# Mutating a helical minibinder against a Pseudomonadota ATPase

The target is an ATPase from Pseudomonadota.

Target sequence: MNVVTDAPALPRRFYEAVSVVENDGGFGVALDARTLRTPGGAVFVSPTRALAEACASEWAAQGEQIIPTSMPVSQFAFATLDWTVKNREQLVDYVTAFGETDLCCHRADAPSDLRAKQAVYWDPIVAWATETLGVTLPVVTGIIAARPGPQMLASLRQHALALDDFRMTALSQATGLAGSVLIGLALVRGKLTPDDAFNAAALDNLWGLEKWGEDDEARARLVREQAEFQAIGRFLGALG

Starting binder sequence: DVEDWDQLAVILLLLFGALVQRFADRAEQLKDSTDPRDRKRYERRKRRYRLVRADFLEIVRRTIRRMAERR

A model of the two together, with the target as the first chain:
Amino acid sequence: MNVVTDAPALPRRFYEAVSVVENDGGFGVALDARTLRTPGGAVFVSPTRALAEACASEWAAQGEQIIPTSMPVSQFAFATLDWTVKNREQLVDYVTAFGETDLCCHRADAPSDLRAKQAVYWDPIVAWATETLGVTLPVVTGIIAARPGPQMLASLRQHALALDDFRMTALSQATGLAGSVLIGLALVRGKLTPDDAFNAAALDNLWGLEKWGEDDEARARLVREQAEFQAIGRFLGALG
Amino acid sequence: DVEDWDQLAVILLLLFGALVQRFADRAEQLKDSTDPRDRKRYERRKRRYRLVRADFLEIVRRTIRRMAERR
């Protein structure tokens, strides 16, 4: 197998200096004299200097070739401006639907040590949602789904609707990644650190590796997932 | 100049494309899961991927048009 012929060529870095620029709408990034636009053609504008600086740092850190997967904060910012702003209702419905199958609410019935570990990690998240959000989702065991009442789904929906576009992007990423809107909201609201969100989301998989032994592919997936939660965390932290 | 703008356009497409690929990869992770909790999650991830992919392809088309117009 010839890896060179199977992999696309990465684009070369054409710019020398990266700077944050201030404008009427917020903060942009310049590559030399060129002010960044998004892939969709919008002017890149961050609501905070810290987010523009985080994006600029990704562009500045590139070597001779650009590695797109090393630039997740820029990706999230661009996705916000190109997609989230015009698809709010769709994204809110997407994350709300996870309330019907929230990971934290659908517990293993066996073995008992897995169920006990789920309680340790997921009970605090479920309790936090009740106490802080006024949202109580039914907790069930085994394969039987219990539908949350329409009032609880409506409350989840309202919490998502209340977020600005950037935090909505973070919520949609975290919810989809975790299989849990509660983990997503807990991360966005600062209840969970990114690593805590990863440990809650990956609990069953981490337990399986502990009990049945390491698997290089499964471990590599978990490393990537943890890095994705950490990137969401950096994006959220830059928003203030 | 024109070459630098075209290079930037390519880089931006690759950034968005890499994100779209992550949606595909996330859906693929659940495709063959035996966990019953994952069936609806798989369908939601797959649906999300398809929608973002459609938007990405539209951005590709517009970018190619803009590059051709610069020449």

All structures and binding effects described here are inferred by computation, not observed in experiments.

## 1. L19Y

Owing to L19Y, the complex is predicted to strengthen. In the binder's first helix, Leu19 rests against target Gln75. Tyrosine reaches target Phe76, Ala79 and Gln173 and hydrogen-bonds to Gln173, so a ring with a polar tip seems to suit this mixed surface. This variant becomes the template, the best design so far and the basis for further mutations.

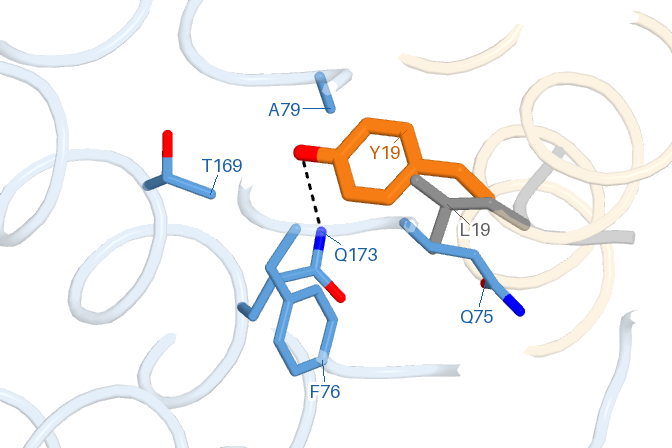
L19Y, with the old side chain in gray, the new in orange, and target residues including Gln75, Phe76, Ala79 and Gln173 in blue. Only one of the repeated predictions is pictured each time, with dashes for its possible hydrogen bonds; the text goes by what most predictions agree on, which may be fewer bonds.

## 2. L12V

With L12V, the binder likely ranks below the template in predicted binding. Both side chains contact target Pro39, Trp59 and Phe78 from the first helix. The shorter, beta-branched valine probably fills this hydrophobic patch less well and is less comfortable in a helix. Leucine stays.

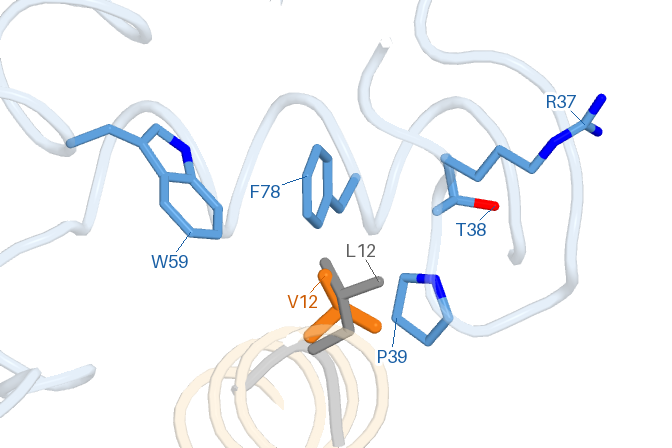
L12V beside target Pro39, Trp59 and Phe78.

## 3. V20F

Variant V20F is modelled as a severely compromised binder. Binder Val20 touches Val3 near the target's N-terminus, but the phenylalanine cannot be placed reliably. The ring may lack room, though the contacts do not establish this.

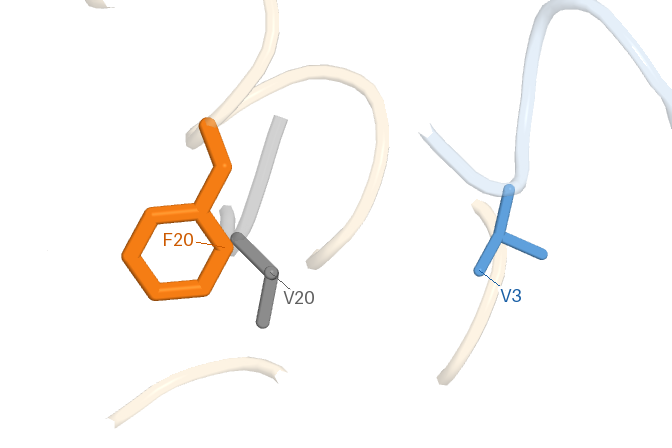
V20F near target Val3.

## 4. W5D

With W5D installed, the design is expected to prove a superior binder. Near the start of the first helix, binder Trp5 lies against target Arg34, whereas aspartate forms a salt bridge with it. Binder Phe16 also picks up target Ala79 and Trp83, so the gain may reflect both charge pairing and repacking. W5D joins the template.

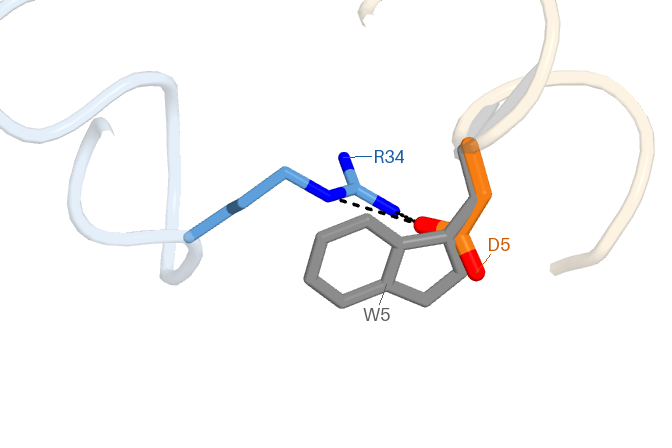
W5D beside target Arg34.

## 5. R26E

After R26E, the complex is predicted to hold much as before. Binder Arg26 hydrogen-bonds to target Gln173, rests on Leu177 and pairs with Glu228, while glutamate only grazes the surface. The contacts do not explain why this charge reversal costs so little. The template keeps arginine.

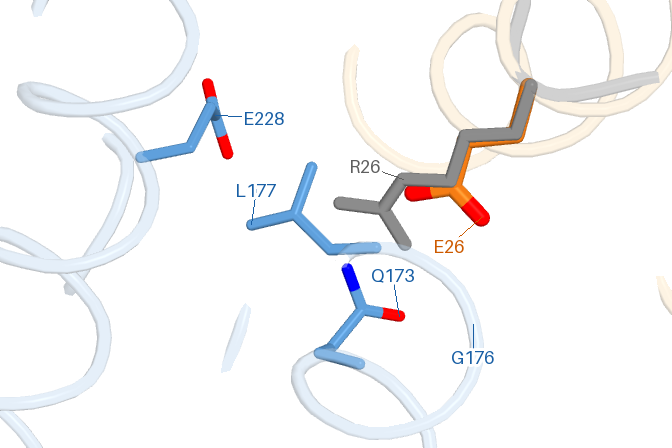
R26E with target Gln173, Gly176, Leu177 and Glu228.

## 6. L12F/L14I

With L12F/L14I, predicted binding ranks far below the template's. Binder Ile14 keeps leucine's partners, target Pro11 and Pro68. Binder Phe12 spreads beyond the old patch onto target Leu36, Arg37 and Thr38, while binder Phe16 and Tyr19 lose packing. An oversized ring may be displacing the helix, but neither mutation is tested alone.

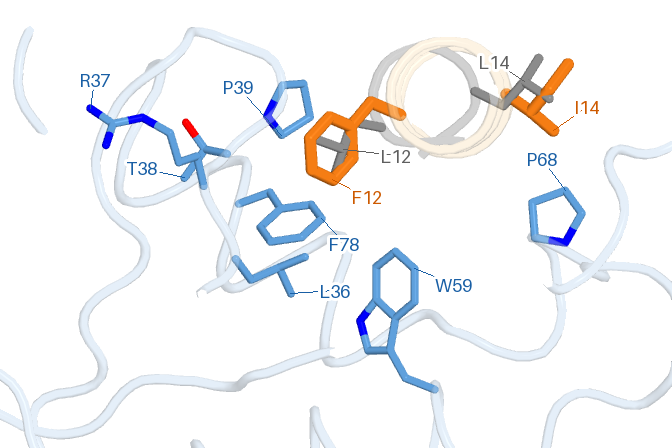
L12F/L14I among target residues including Leu36, Pro39, Trp59, Pro68 and Phe78.

## 7. D35N

Variant D35N behaves, in the prediction, as a binder equivalent to the template. Position 35 lies in the loop between the binder's helices, and neither side chain makes lasting contact with the target, which probably explains the indifference to charge. Aspartate stays.

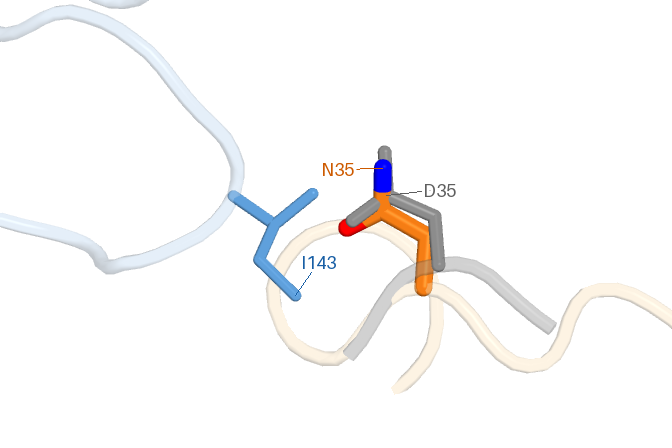
D35N shown with target Ile143.

## 8. A18L

With A18L installed, the design is expected to bind about equally well. Binder Ala18 only brushes target Gln75; leucine packs against it and reaches target Val4, Pro68 and Thr69. The added contact brings no clear benefit, perhaps because it is peripheral, and is not carried forward.

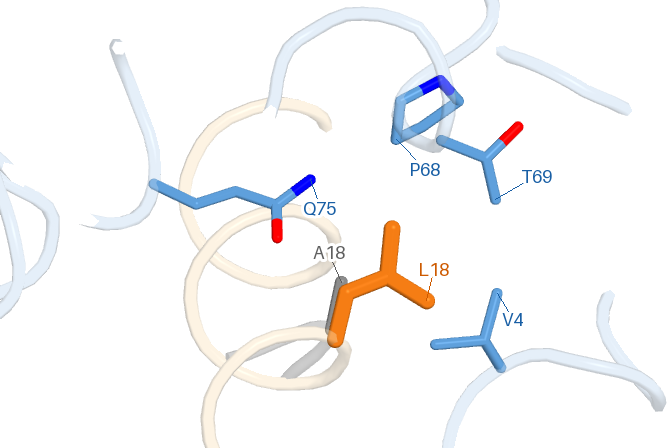
A18L with target Val4, Pro68, Thr69 and Gln75.

## 9. R37Y

R37Y leaves the modelled complex about as stable as before. Early in the second helix, binder Arg37 lies against target His106 and hydrogen-bonds to the backbone of Gly142. Tyrosine keeps the histidine contact and trades the bond for packing against target Thr101, apparently an even exchange. The template is unchanged.

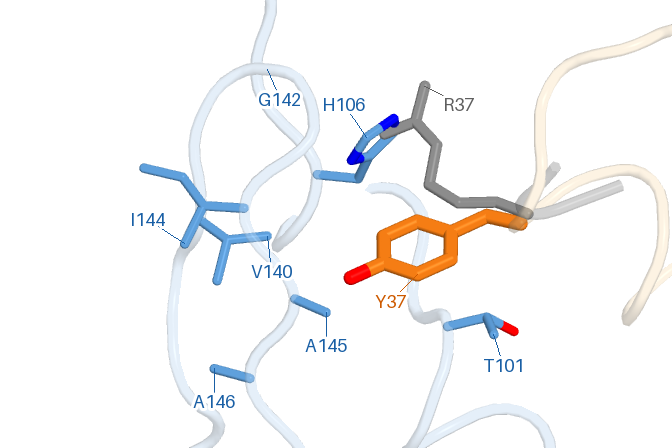
R37Y near target Thr101, His106 and Gly142.

## 10. D5I

With D5I, the binder likely ranks alongside the template in computed affinity. Isoleucine gives up the salt bridge and scarcely reaches target Arg34. The earlier gain from W5D may therefore owe more to removing tryptophan than to adding a charge. Aspartate remains.

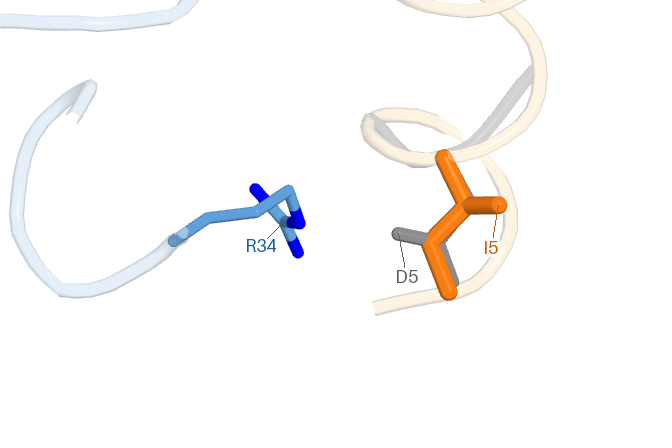
D5I beside target Arg34.

## 11. L15W

Variant L15W is predicted to be a much poorer binder. Binder Leu15 nestles among target Trp59, Pro68, Met71, Gln75 and Phe78. Tryptophan keeps these and adds Ser74, but binder Leu8, Val10 and Leu14 each lose packing. The indole probably overfills the pocket and disturbs the neighbouring helical turns.

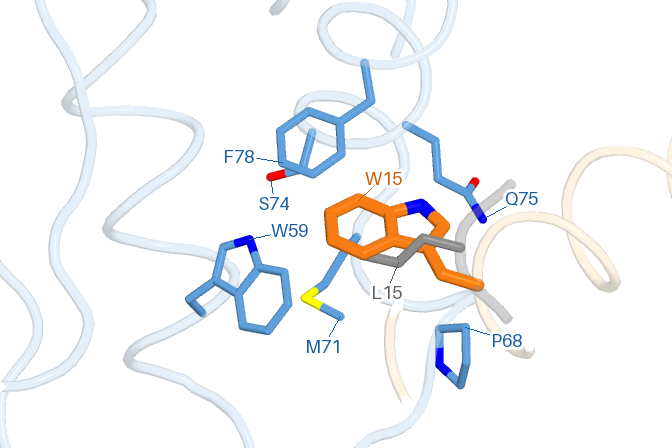
L15W among target Trp59, Pro68, Met71, Ser74, Gln75 and Phe78.

## 12. R37Q

With R37Q installed, the design is expected to prove an equivalent binder. Like tyrosine, glutamine contacts target Thr101 and His106 without arginine's bond to Gly142. Positive charge thus seems dispensable here, although the template retains it.

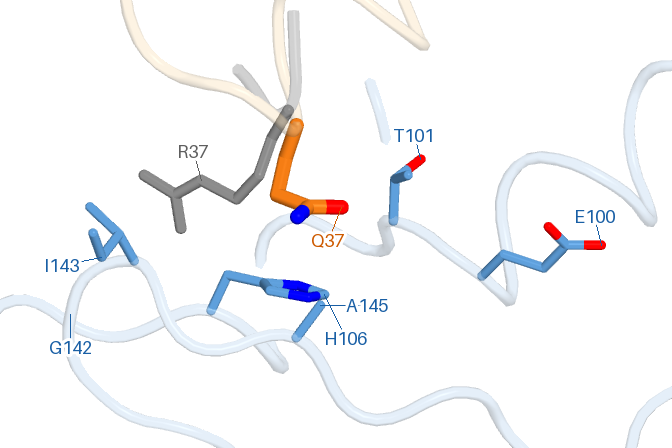
R37Q near target Thr101, His106 and Gly142.

## 13. F16Y/L51Y

Following F16Y/L51Y, the predicted strength of the complex is essentially unchanged. Binder position 16 keeps target Pro39 but loses Ala79 and Trp83. On the second helix, binder Tyr51 packs against that tryptophan, which leucine only skims, while binder Asp55 loses its hydrogen bond to it. Gains and losses may cancel, and neither mutation is kept.

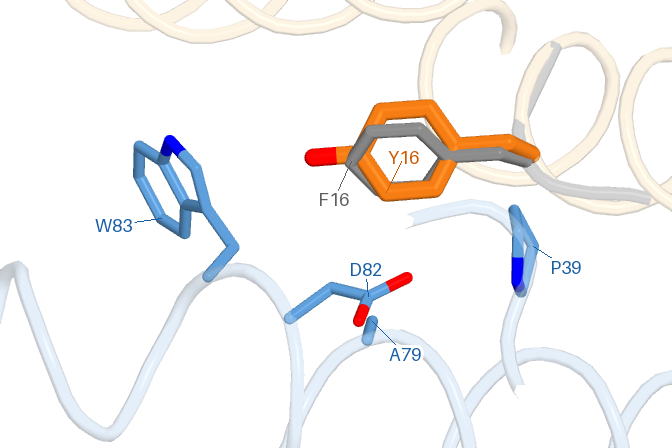
F16Y with target Pro39, Ala79, Asp82 and Trp83.

## 14. Q7R

With Q7R, the binder likely sits level with the template in modelled binding. Arginine preserves the packing against target Phe14 but loses glutamine's hydrogen bond to the backbone of target Arg12. That bond appears to contribute little. Glutamine stays.

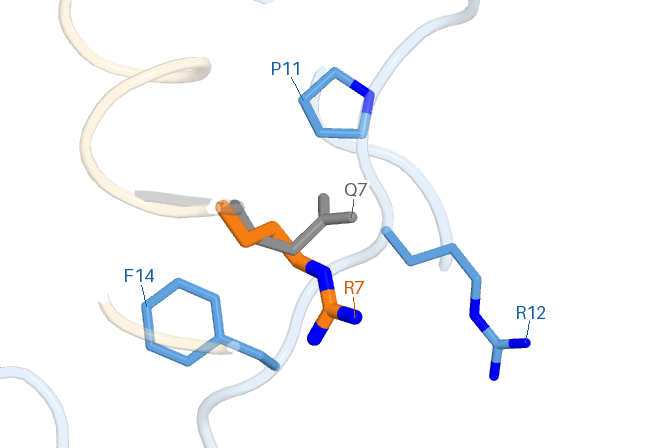
Q7R beside target Pro11, Arg12 and Phe14.

## 15. Y19L/R48L

Variant Y19L/R48L is computed to bind much like the template. Binder Leu19 keeps only target Phe76, giving up tyrosine's wider packing and its bond to Gln173. Binder Leu48 retains arginine's contacts with target Trp83, Leu91 and Tyr94 but loses Gln90. Since tyrosine outranks leucine in trial 1, a hydrophobic residue at 48 may be offsetting a loss at 19, though R48L is not tested alone. The template stands.

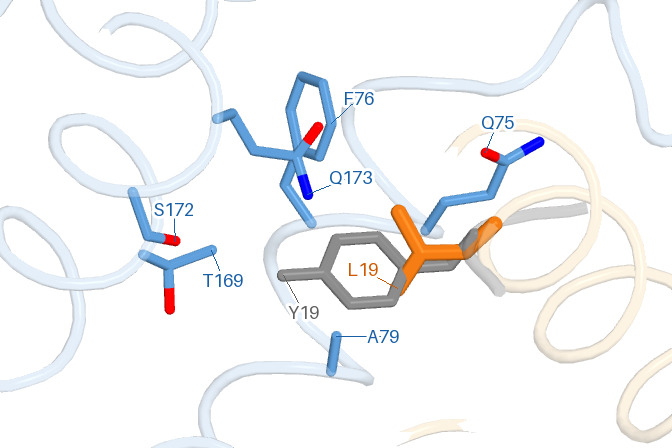
Y19L with target Gln75, Phe76, Ala79 and Gln173.

## 16. L8A

With L8A installed, the design is expected to be a comparable binder. Binder Leu8 touches target Phe14, Arg34, Leu36 and Trp59, whereas alanine reaches only Phe14. The contacts would suggest a penalty and do not account for this tolerance. Leucine is retained.

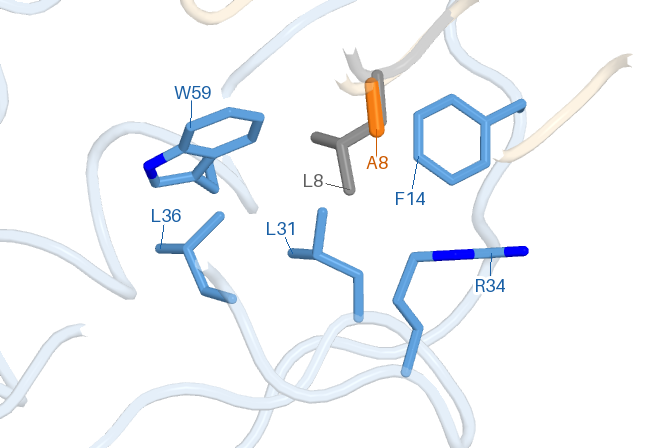
L8A with target Phe14, Arg34, Leu36 and Trp59.

## 17. R45D/R48M

Owing to R45D/R48M, the modelled complex strengthens. Binder Arg45 hydrogen-bonds to the backbone of target Gly176; aspartate instead bonds to target Tyr94, which binder Arg26 now also engages. Binder Met48 drops arginine's contacts with target Gln90 but still lies against Trp83, Leu91 and Tyr94, a patch that plausibly prefers a flexible, uncharged chain. Either mutation or both could be responsible, and both enter the template.

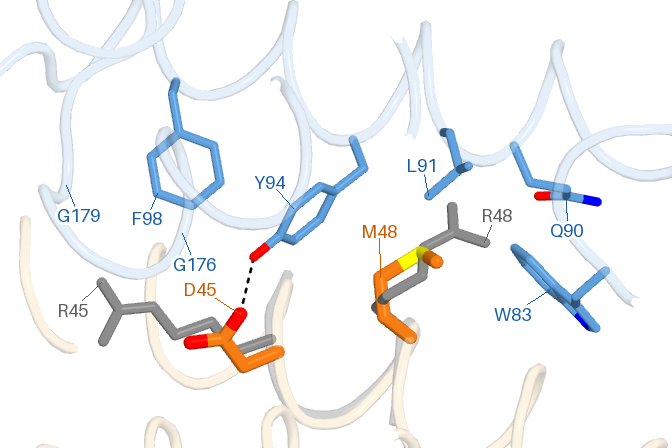
R45D/R48M with target Trp83, Gln90, Leu91, Tyr94 and Gly176.

## 18. F23T

With F23T, the binder likely ranks beside the new template in predicted affinity. Binder Phe23 makes only glancing contact with target Tyr94 and Gln173, and threonine makes none that persists. The ring presumably adds little to the interface, and the mutation is not adopted.

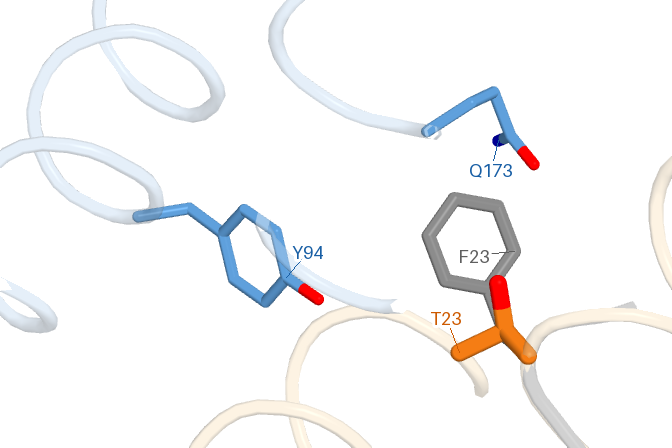
F23T near target Tyr94 and Gln173.

## The final design and what the target wants

The best design is the template from trial 17, which carries W5D/L19Y/R45D/R48M and is predicted to bind far better than the starting sequence.

Final binder sequence: DVEDDDQLAVILLLLFGAYVQRFADRAEQLKDSTDPRDRKRYERDKRMYRLVRADFLEIVRRTIRRMAERR

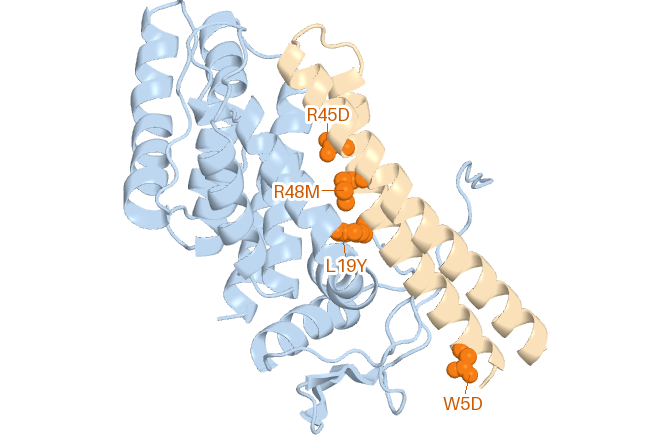
The final complex, with the target in pale blue, the binder in pale orange and the side chains that differ from the start as orange spheres.

The predictions favor a closely fitted hydrophobic face on the binder's first helix, where Ile11, Leu12 and Leu15 gather around target Trp59. Leucine is the best residue tried at both 12 and 15. Further along, binder position 19 favors tyrosine, which packs against target Phe76 and Ala79 and hydrogen-bonds to Gln173. At binder position 5, aspartate or isoleucine is preferable to tryptophan.

On the second helix, the favored combination is a nonpolar methionine at 48, against target Trp83, Leu91 and Tyr94, with aspartate at 45 accepting a hydrogen bond from that tyrosine. Binder Arg44 and Asp55 supply further polar contacts, though, like Ile11, they are never varied.

Binder positions 7, 8, 18, 23, 26, 35 and 37 tolerate the substitutions tried, without clear gain. The predictions argue against shrinking position 12 to valine, and above all against extra bulk in the middle of the first helix: V20F, L15W and L12F/L14I each introduce an aromatic ring there, and each is predicted to bind far worse.